# Recognising a mixed charged and apolar surface on a DUF7455 protein

The target, a DUF7455 domain-containing protein from an Actinomycetes bacterium, poses two chemical problems side by side. A loop carries acidic and basic groups close together, while neighbouring strands and helices expose apolar side chains. A binder must cover this surface while compensating polar groups for the water they lose.

The target sequence, possibly one domain of the protein: MASTHTPESVTPAAPQLDATDRCDSCGAQAYVRVRVQSGELFFCAHHAAAVRDALQPTALEWHDESDRLRTEHGA

The starting antibody Fv: VH: QVQLQQPGAELVKPGTSMKLSCKASGYTDTNYFIHWVKQRPGQGLEWIGMILLGFGYKKYNENFKSKATLTVDKSSSTAYMQFSSLTSEDSAVYYCVRIRYTFKDEDVVSAYWGQGTTLTVSS VL: DIVLTQSPASLAVSLGQRATISCRASESLGDDDDSTMHWYQQKPGQPPKLLIFRVSNLASGIPVRFSGSGSRTDFTLTINPVEADDVATYYCHQTNDDTNTFGSGTKLEIK

Backbone model:
């Protein structure tokens, strides 16, 4: 019975948002995607907080990658 | 093609209220901001405010907060700006504009301006 | 509110030369690619036309002789070389905070 090497290292899931995704309010890089019945909206962390009360009641999905701000700025 | 339709001209008397319309067509979705911009003859551009179509989120330039009220009718894809108590200082061209400063794989124009409504407030 | 100070208020430039228009913000608009500064051209009787968005990105259909640079509080629109079709008023526009502002405008003429 041959011993197998350790499994491949676990890599973090690839981001779903990148630098081409821009905030619908200001144009800065988006880190939040909000899906509603009529489509999707994209926001930077700041404007996601600003619109939350207006959009949250009808949001079908609230996808937040703003943790990347610590990683990208801390790297 | 995306179009924002505005009435060409409006003539009104001082002290009245009125509502300017901005009808969007040619969009596949309705999730965007409509901005309103004032321009007096021979003067610069003044940002009045913005409203997120269909959701009621809005922000105003503080100088216009007591003068203008922004609303939307999602079913007709129409944004409105209502004036309170008009004066001659309100005579100007008023633009609505859809602004998206995003650029992806598609060749999408980032800002679509209406042709503007010339408002004249005259006794 | 973020105040935008454009300079100069007007300038005259010879055909084929370089025009430089400055816009200074009263507060930082962010760093580099996240700076939310934009530039518009307006000719008489027409709505403004987007030239540059997010500091340095050319809008669709805009010639490469238009360029933008800057970050934080100091931003520049450059037209090089200037052509006759560039006679217009130019406005900077910021979207950094919950409100927007436009600069006061710079009128470009050919001398």
């Amino acid at each position: 019975m041959a011993s197998t090497h350790t499994p491949e290292s676990v890599t973090p899931a690839a981001p779903q948002l990148d630098a081409t995704d821009r905030c619908d309010s200001c144009g800065a890089q988006a880190y939040v995607r909000v899906r509603v019945q009529s489509g999707e909206l994209f926001f930077c962390a700041h404007h996601a907080a600003a619109v939350r009360d207006a959009l949250q009641p009808t949001a079908l999905e609230w996808h937040d990658e703003s943790d990347r701000l610590r990683t990208e700025h801390g790297a | 093609q995306v179009q924002l339709q505005q009435p060409g001209a409006e003539l009104v008397k001082p002290g009245t209220s009125m509502k300017l319309s901005c009808k969007a067509s040619g969009y596949t979705d309705t999730n965007y901001f409509i901005h309103w911009v004032k321009q007096r003859p021979g003067q610069g551009l003044e940002w009045i405010g913005m409203i997120l179509l269909g959701f009621g989120y809005k922000k105003y330039n503080e100088n216009f907060k007591s003068k203008a009220t922004l609303t939307v009718d999602k079913s007709s894809s129409t944004a409105y700006m209502q004036f309170s108590s008009l004066t001659s200082e309100d005579s100007a061209v008023y633009y609505c504009v859809r602004i998206r400063y995003t650029f992806k794989d598609e060749d999408v124009v980032s800002a679509y301006w209406g042709q503007g409504t010339t408002l004249t407030v005259s006794s | 509110d973020i105040v935008l100070t454009q300079s100069p208020a007007s300038l005259a430039v010879s055909l084929g030369q370089r025009a430089t228009i400055s816009c200074r913000a009263s507060e930082s608009l962010g760093d580099d690619d996240d700076s939310t500064m934009h530039w518009y051209q307006q000719k008489p009787g027409q709505p403004p036309k987007l030239l540059i968005f997010r500091v340095s990105n050319l809008a669709s259909g805009i010639p490469v002789r238009f360029s933008g640079s800057g970050s934080r509080t100091d931003f520049t629109l450059t037209i090089n070389p200037v052509e006759a079709d560039d006679v217009a008023t130019y406005y900077c526009h910021q979207t950094n905070d919950d409100t927007n502002t436009f600069g006061s405008g710079t009128k470009l003429e050919i001398k």

Every structure and binding effect described here is computed, not measured. Numbering runs sequentially along each chain rather than by an antibody scheme. Binder residues are marked VH or VL, and unmarked residues belong to the target. Each mutant is made from, and compared with, the best design so far, called the template.

## VH p.Asp107Asn / VL p.Arg54Asp

The model predicts improved binding for VH p.Asp107Asn / VL p.Arg54Asp. In CDR-L2, VL Arg54 holds a positive charge close to the target's Arg22. Aspartate turns that encounter into a salt bridge and still lies against Gly27. In CDR-H3, VH Tyr101 and VH Thr102 also gain contacts with Arg22, while VH residue 107 has no lasting contact in either form. Charge pairing is a plausible explanation, although the replacements are not tested separately. Both enter the template.

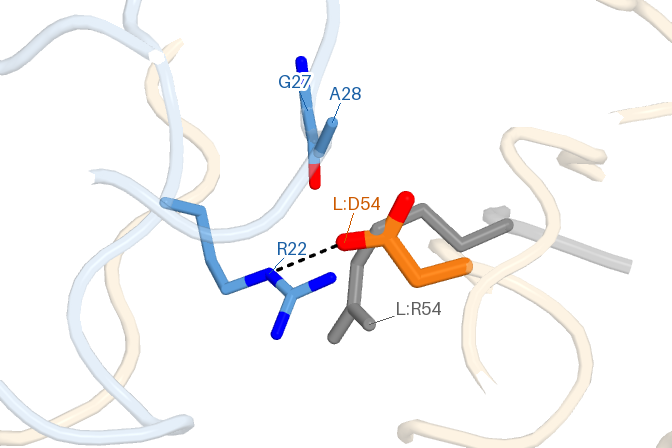
VL p.Arg54Asp beside Arg22, Gly27 and Ala28, with the old side chain gray, the new one orange and target residues blue. Throughout, dashed lines are the polar contacts of just the one model drawn; the text counts only contacts that most of the models share.

## VH p.Tyr101Arg / p.Phe103Tyr / p.Lys104Arg

Compared with the template, the binder carrying VH p.Tyr101Arg / p.Phe103Tyr / p.Lys104Arg shows a predicted loss of affinity. VH Tyr101 spans Arg22, Cys26 and Gly27, whereas arginine keeps only Arg22. VH Tyr103 gives up the phenylalanine's contacts with Thr20 and Arg22. VH Arg104 still pairs with Asp21 but trades the Asp18 salt bridge for a hydrogen bond to the Gln16 backbone. CDR-H3 appears to loosen at several points.

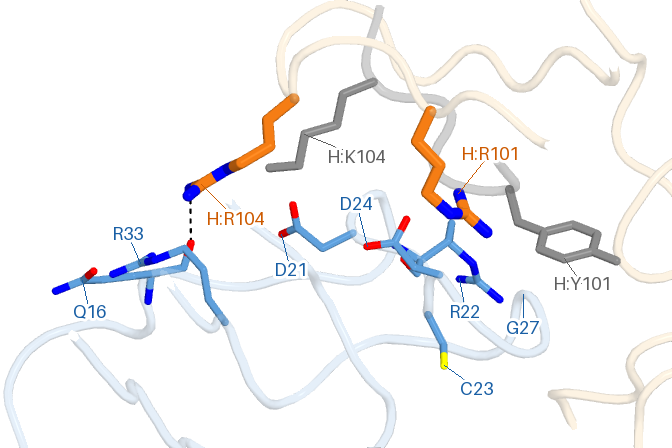
VH p.Tyr101Arg / p.Lys104Arg near Gln16, Asp21 and Arg22, with the old binder laid onto the new pose.

## VH p.Leu52Trp / p.Tyr101His / VL p.Asp97Tyr

Given VH p.Leu52Trp / p.Tyr101His / VL p.Asp97Tyr, the binder is expected to bind far worse. In the template, VH Leu52 meets Leu41 and Leu55, VH Tyr101 covers the target loop, and the VL Asp97 backbone hydrogen-bonds to His47. The mutant cannot be placed reliably, so crowding of the leucines by the bulky indole remains a conjecture.

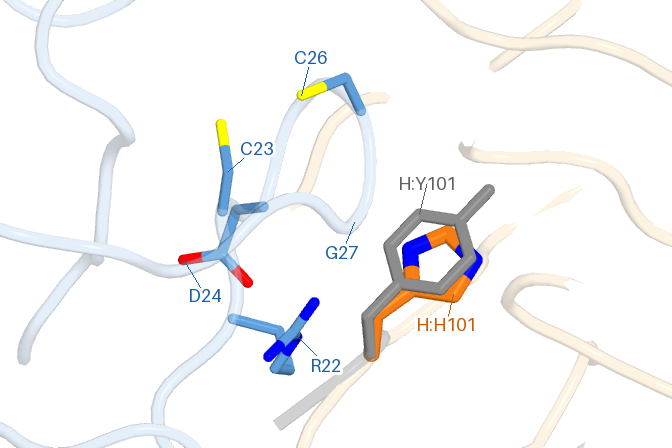
VH p.Tyr101His near Arg22, Cys26 and Gly27.

## VH p.Phe55Gly / p.Arg100Pro / VL p.His38Tyr

Carrying VH p.Phe55Gly / p.Arg100Pro / VL p.His38Tyr, the binder is severely impaired in modelled binding relative to the template. Glycine removes the ring that rests on Val36 and Leu55. Proline removes the charge paired with Asp24 and restricts the backbone, while tyrosine enlarges a VL residue that only grazes Cys26. No trustworthy complex emerges to show which change matters most.

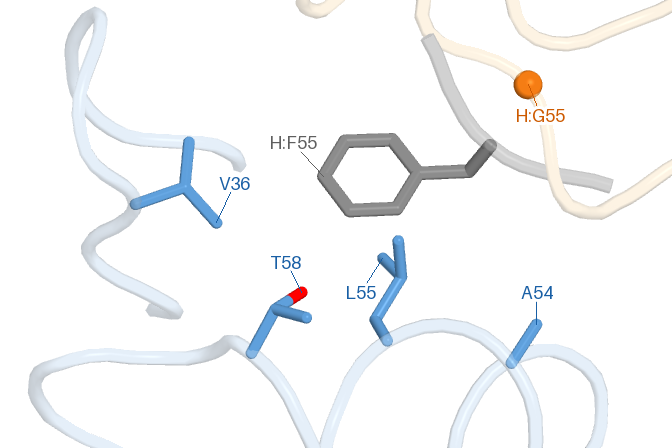
VH p.Phe55Gly opposite Val36 and Leu55.

## VH p.Phe55Tyr / p.Ile99Val / p.Thr102Ser

For VH p.Phe55Tyr / p.Ile99Val / p.Thr102Ser, the model returns essentially unaltered binding. Tyrosine preserves the ring's contacts with Val36 and Leu55, and valine, like isoleucine, merely brushes Asp24. Serine loses the threonine's packing against Asp21 and its hydrogen bond to the Arg22 backbone, which suggests that these are dispensable. The template is retained.

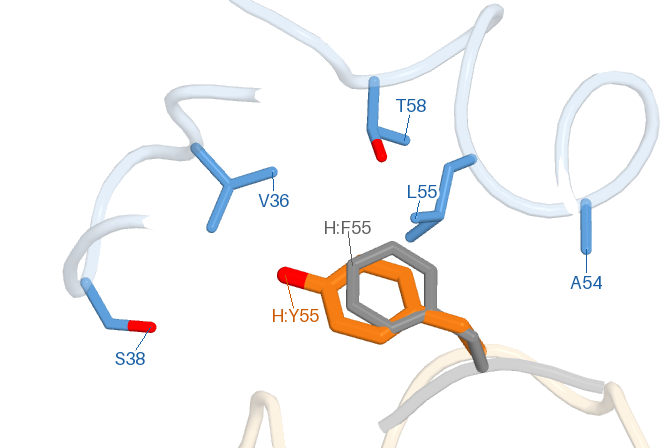
VH p.Phe55Tyr with Val36, Ser38 and Leu55.

## VH p.Phe55Asn / p.Tyr57Val / VL p.Thr95Leu

Against the template, VH p.Phe55Asn / p.Tyr57Val / VL p.Thr95Leu shows a large loss of computed affinity. CDR-H2 gives up the rings covering Val36, Leu55, Ala50 and Val51. In CDR-L3, leucine lacks the hydroxyl with which threonine bonds to the Cys26 backbone. Apolar coverage and polar anchoring probably both suffer, but the new geometry is too uncertain to confirm this.

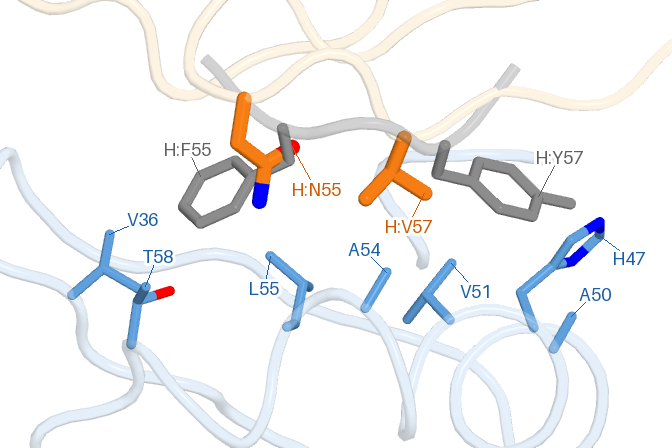
VH p.Phe55Asn / p.Tyr57Val facing Val36, Ala50, Val51 and Leu55.

## VH p.Tyr101Arg / VL p.Asp54Arg

If given VH p.Tyr101Arg / VL p.Asp54Arg, the binder is predicted to bind worse. Its position on the target shifts. VH Arg101 leaves Cys26 and Gly27 and reaches Asp24, Glu40 and Phe42, while VL Arg54 contacts Thr20 in place of the former Arg22 salt bridge. VH Leu52 loses Leu41 and Leu55. The new interactions apparently fail to repay those surrendered.

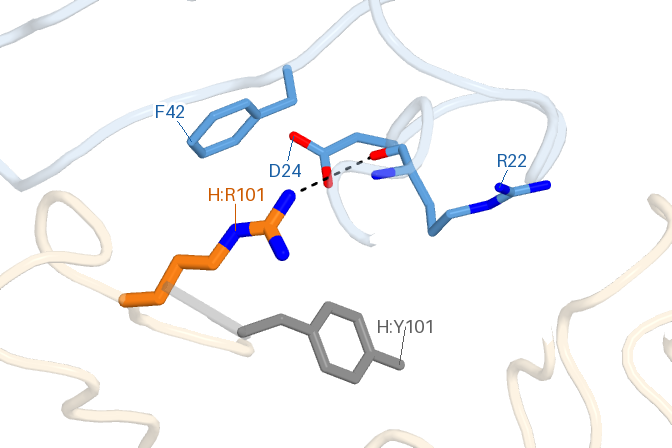
VH p.Tyr101Arg near Arg22, Asp24 and Phe42, with the old binder superposed on the new pose.

## VH p.Arg100Thr / p.Phe103Val / VL p.Asp98His

With VH p.Arg100Thr / p.Phe103Val / VL p.Asp98His, the binder falls below the template in predicted binding. Threonine cannot sustain the salt bridge to Asp24. Valine still touches Thr20 but loses the backbone hydrogen bond there and the packing against Arg22. VL His98 rests on His46 without the aspartate's hydrogen bond. Each replacement forfeits a polar interaction, so the cost may be shared.

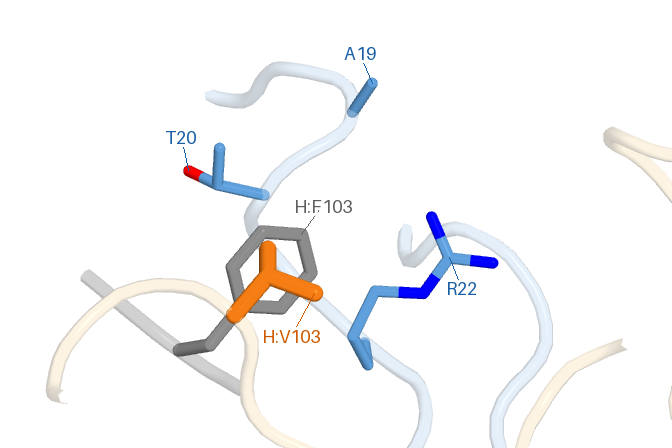
VH p.Phe103Val beside Ala19, Thr20 and Arg22.

## VH p.Tyr57Gly / VL p.Asp34Tyr

Model output for VH p.Tyr57Gly / VL p.Asp34Tyr indicates greatly impaired binding. Glycine leaves no side chain to cover the helical Ala50 and Val51. In CDR-L1, tyrosine replaces a carboxylate that pairs with Arg22 and bonds to the Gln29 backbone. Either loss could matter, and the model finds no dependable arrangement from which to judge.

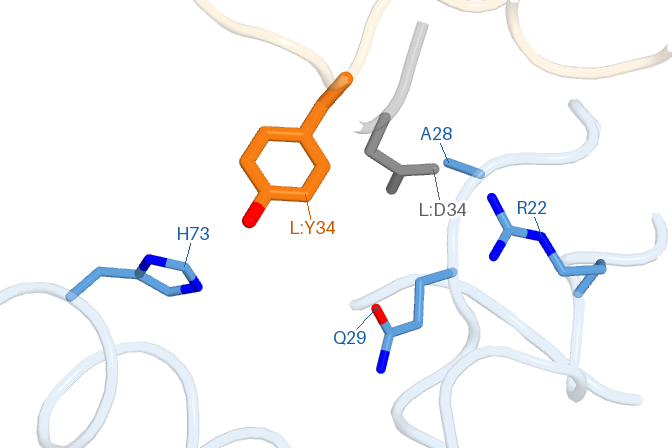
VL p.Asp34Tyr near Arg22, Ala28 and Gln29.

## VH p.Ile34Met / VL p.Asp54Arg

Compared with the template, VH p.Ile34Met / VL p.Asp54Arg shows little or no change in predicted affinity. VH residue 34 makes no persistent target contact in either form. VL Arg54 again puts like charge beside Arg22, though it also hydrogen-bonds to the Gly27 backbone. That bond or the methionine may offset the lost salt bridge, or the bridge may be worth less than the first mutant suggests. The template keeps VL Asp54 and VH Ile34.

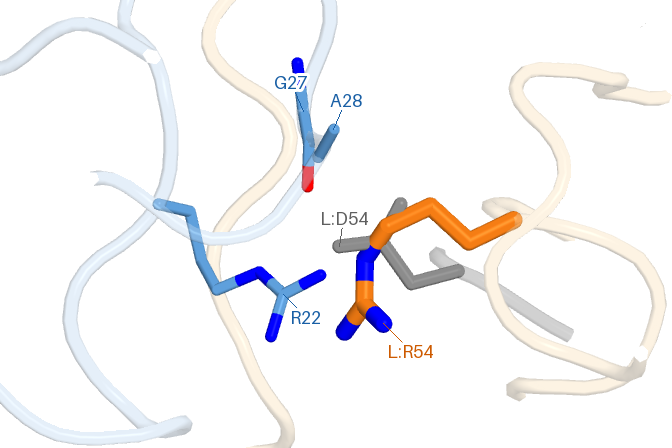
VL p.Asp54Arg beside Arg22, Gly27 and Ala28.

## VH p.Phe55Tyr / p.Thr102Asp / p.Phe103Lys

Given VH p.Phe55Tyr / p.Thr102Asp / p.Phe103Lys, the binder is expected to bind better. VH Tyr55 keeps Val36 and Leu55 covered, but VH Asp102 loses the threonine's contacts. VH Lys103 lies along Thr20 and Arg22, despite the like charge, and lacks the former backbone hydrogen bond.

These local changes do not readily explain the gain. It may be indirect, since VH Lys104 now packs against Thr20 and VH Asn31 gains a hydrogen bond to the Ser38 backbone. All three replacements pass into the template, with none credited alone.

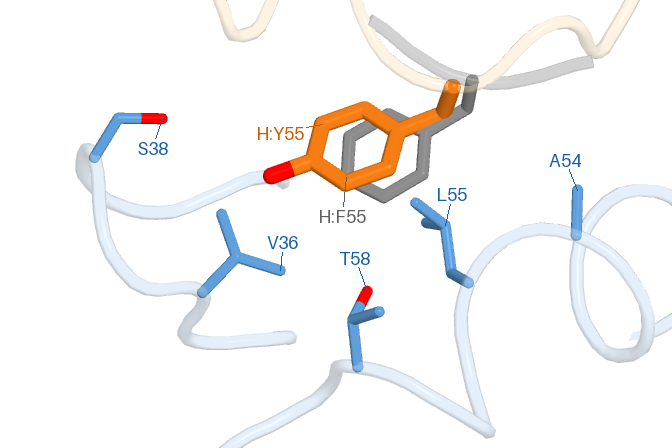
VH p.Phe55Tyr among Val36, Ser38 and Leu55.

## VH p.Tyr101Arg / VL p.Asn96Phe

Carrying VH p.Tyr101Arg / VL p.Asn96Phe, the binder is strongly impaired in computed binding relative to the new template. Arginine keeps Arg22 but releases Cys26 and Gly27, and the adjacent VH Arg100 loses its salt bridge to Asp24. VL Phe96 adds only a glancing touch on His47 where asparagine had no stable contact, probably too little to compensate.

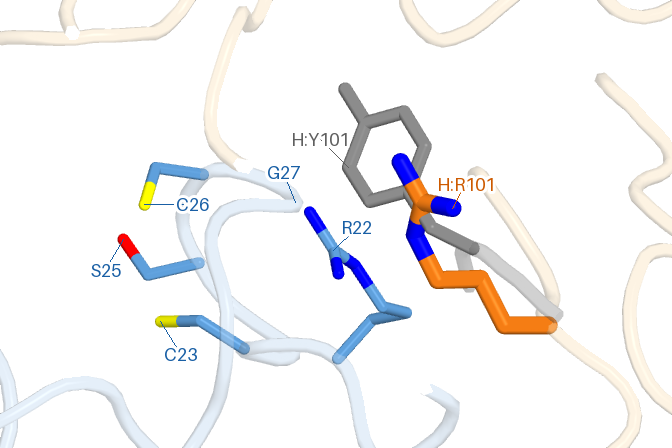
VH p.Tyr101Arg against Arg22, Cys26 and Gly27.

## VH p.Tyr101Arg / p.Glu106Gly

The model predicts much weaker binding for VH p.Tyr101Arg / p.Glu106Gly. Arginine retains Gly27 here but loses Cys26 and brings its charge close to Arg22. The bridge from VH Arg100 to Asp24 again disappears. VH residue 106 has no steady partner on the target before or after, although glycine could make CDR-H3 more flexible.

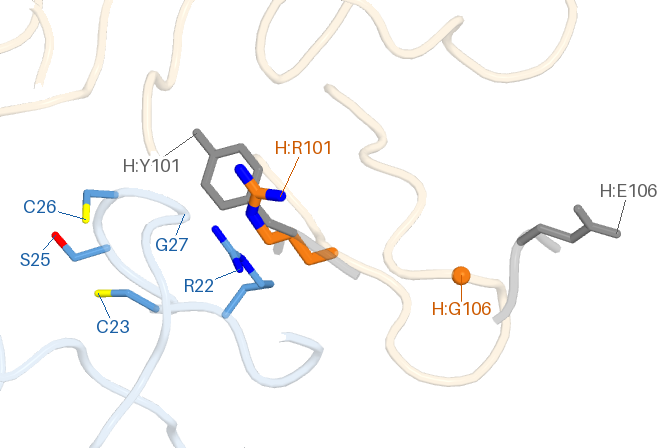
VH p.Tyr101Arg / p.Glu106Gly with Arg22, Cys26 and Gly27.

## VH p.Tyr101Arg / VL p.Thr36Ile

Relative to the template, VH p.Tyr101Arg / VL p.Thr36Ile shows a large predicted loss of affinity. VH Arg101 again faces Arg22, and the Asp24 salt bridge is lost. VL Ile36 keeps Ala28 but exchanges Cys26 for Gly27. Similar damage with different accompanying replacements points to VH p.Tyr101Arg, though it is never tested alone.

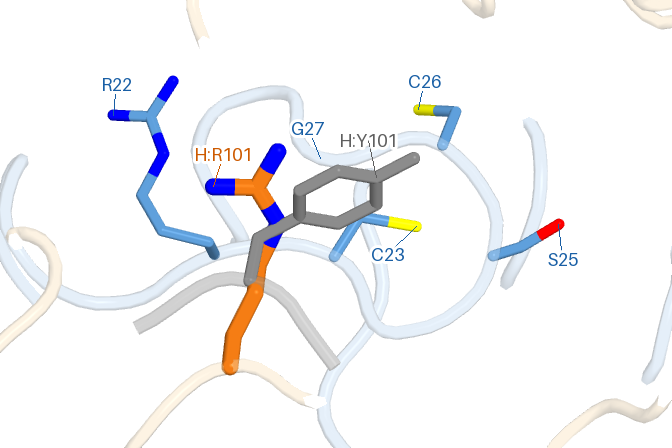
VH p.Tyr101Arg near Arg22, Ser25, Cys26 and Gly27.

## VH p.Lys103Tyr / VL p.Asp54Arg

If given VH p.Lys103Tyr / VL p.Asp54Arg, the binder is predicted to bind less well. Tyrosine preserves the packing against Thr20 and Arg22 and removes a positive charge there, but VL Arg54 introduces another in place of a salt bridge. VH Arg100 also parts from Asp24. The lost ion pairs seem to outweigh new CDR-H2 contacts with Ser38 and Ala54.

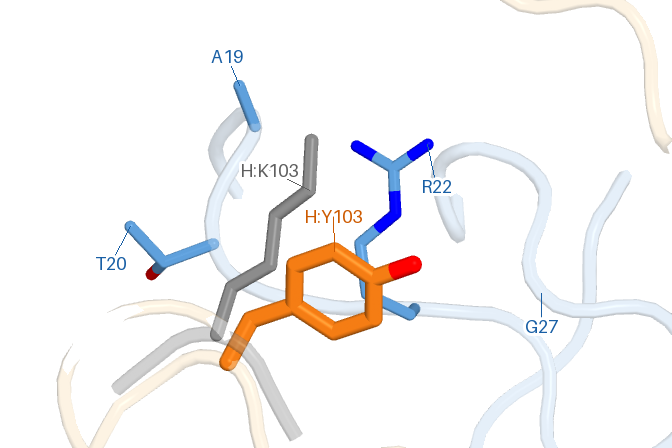
VH p.Lys103Tyr beside Thr20 and Arg22.

## VH p.Lys104Arg / VL p.Asp54Arg

With VH p.Lys104Arg / VL p.Asp54Arg, the binder is weaker than the template in modelled binding. VH Lys104 bridges Asp18 and Asp21 and hydrogen-bonds to Thr20. Arginine keeps only Asp21 of these and leans on Phe42, so its broad guanidinium may fit less well than the compact ammonium group. The salt bridges from VL residue 54 to Arg22 and from VH Arg100 to Asp24 also vanish.

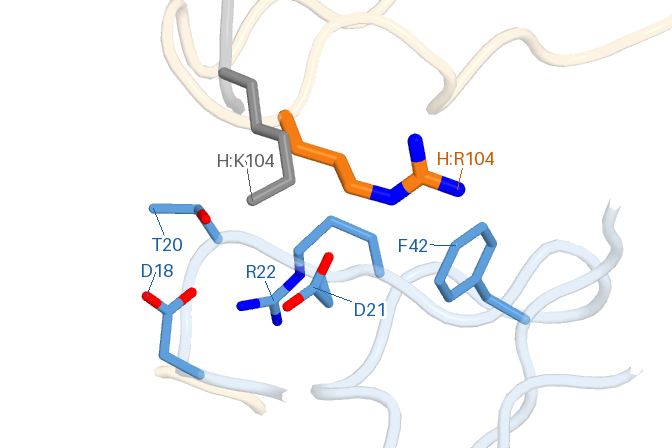
VH p.Lys104Arg among Asp18, Thr20, Asp21 and Phe42.

## VH p.Lys104Arg / VL p.Asp31Tyr / p.Asp54Arg

For VH p.Lys104Arg / VL p.Asp31Tyr / p.Asp54Arg, the model returns impaired binding. VH Arg104 now pairs with neither aspartate and only skims Thr20. VL Arg54 again confronts Arg22, and the Asp24 bridge is absent. VL residue 31 stays clear of regular target contact in both forms, which leaves lost charge pairing as the likelier cause.

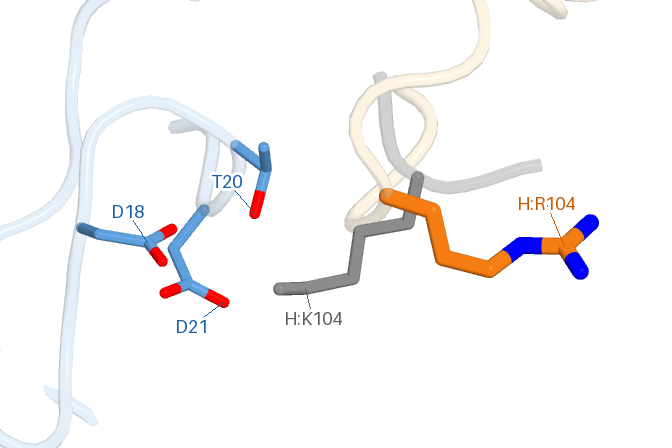
VH p.Lys104Arg near Asp18, Thr20 and Asp21.

## VH p.Tyr57Asn / VL p.Thr36Ile / p.Asp98Glu

Compared with the template, VH p.Tyr57Asn / VL p.Thr36Ile / p.Asp98Glu shows a steep fall in computed affinity. The small, polar asparagine scarcely reaches Ala50 and Val51, which tyrosine covers. Glutamate keeps the aspartate's charge but loses its hydrogen bond to His46, perhaps through excess length. VL Ile36 preserves the contacts with Cys26 and Ala28, while VH Arg100 again loses Asp24.

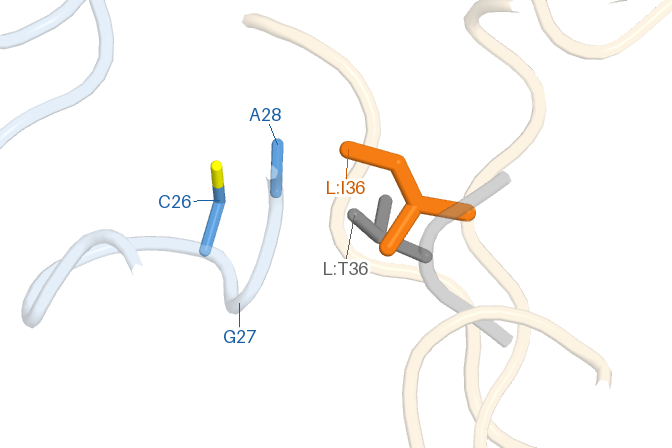
VL p.Thr36Ile beside Cys26, Gly27 and Ala28.

## The resulting design

The best design carries VH p.Phe55Tyr / p.Thr102Asp / p.Phe103Lys / p.Asp107Asn and VL p.Arg54Asp. It is predicted to bind better than the starting Fv, and its interface is modelled with moderate confidence.

Its sequence: VH: QVQLQQPGAELVKPGTSMKLSCKASGYTDTNYFIHWVKQRPGQGLEWIGMILLGYGYKKYNENFKSKATLTVDKSSSTAYMQFSSLTSEDSAVYYCVRIRYDKKDENVVSAYWGQGTTLTVSS VL: DIVLTQSPASLAVSLGQRATISCRASESLGDDDDSTMHWYQQKPGQPPKLLIFDVSNLASGIPVRFSGSGSRTDFTLTINPVEADDVATYYCHQTNDDTNTFGSGTKLEIK

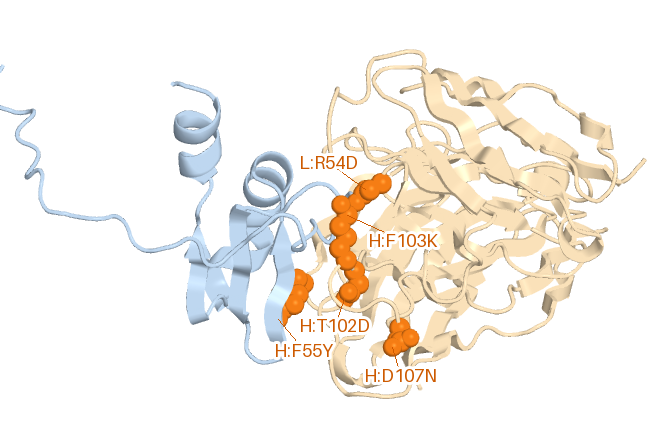
The whole final complex, with the target pale blue, the binder pale orange and side chains that differ from the start as orange spheres.

## What the target asks of a binder

Because every mutant combines replacements, preferences at single positions are inferences. On the apolar surface, the predictions favor leucine at VH 52, phenylalanine or tyrosine at VH 55, and tyrosine at VH 57. VH Asn31 on Ser38 and VH Phe33 on Phe43 also contribute contacts but are never varied.

Along the target loop, they favor charges matched to individual partners: VH Lys104 to Asp18 and Asp21, VH Arg100 to Asp24 and, less decisively, VL Asp54 to Arg22. VH Tyr101 supplies a neutral ring over Arg22, Cys26 and Gly27, and VH Asp102 and VH Lys103 are favored in combination with VH Tyr55. Short polar side chains complete the site, with VL Asp34 and VL Thr36 against Ala28, VL Thr95 bonded to the Cys26 backbone and VL Asp98 bonded to His46.

The predictions argue against arginine at VH 101 or VH 104, against shrinking the CDR-H2 rings, and against changes that separate VH Arg100 from Asp24. They favor side chains that preserve reach and shape as well as charge.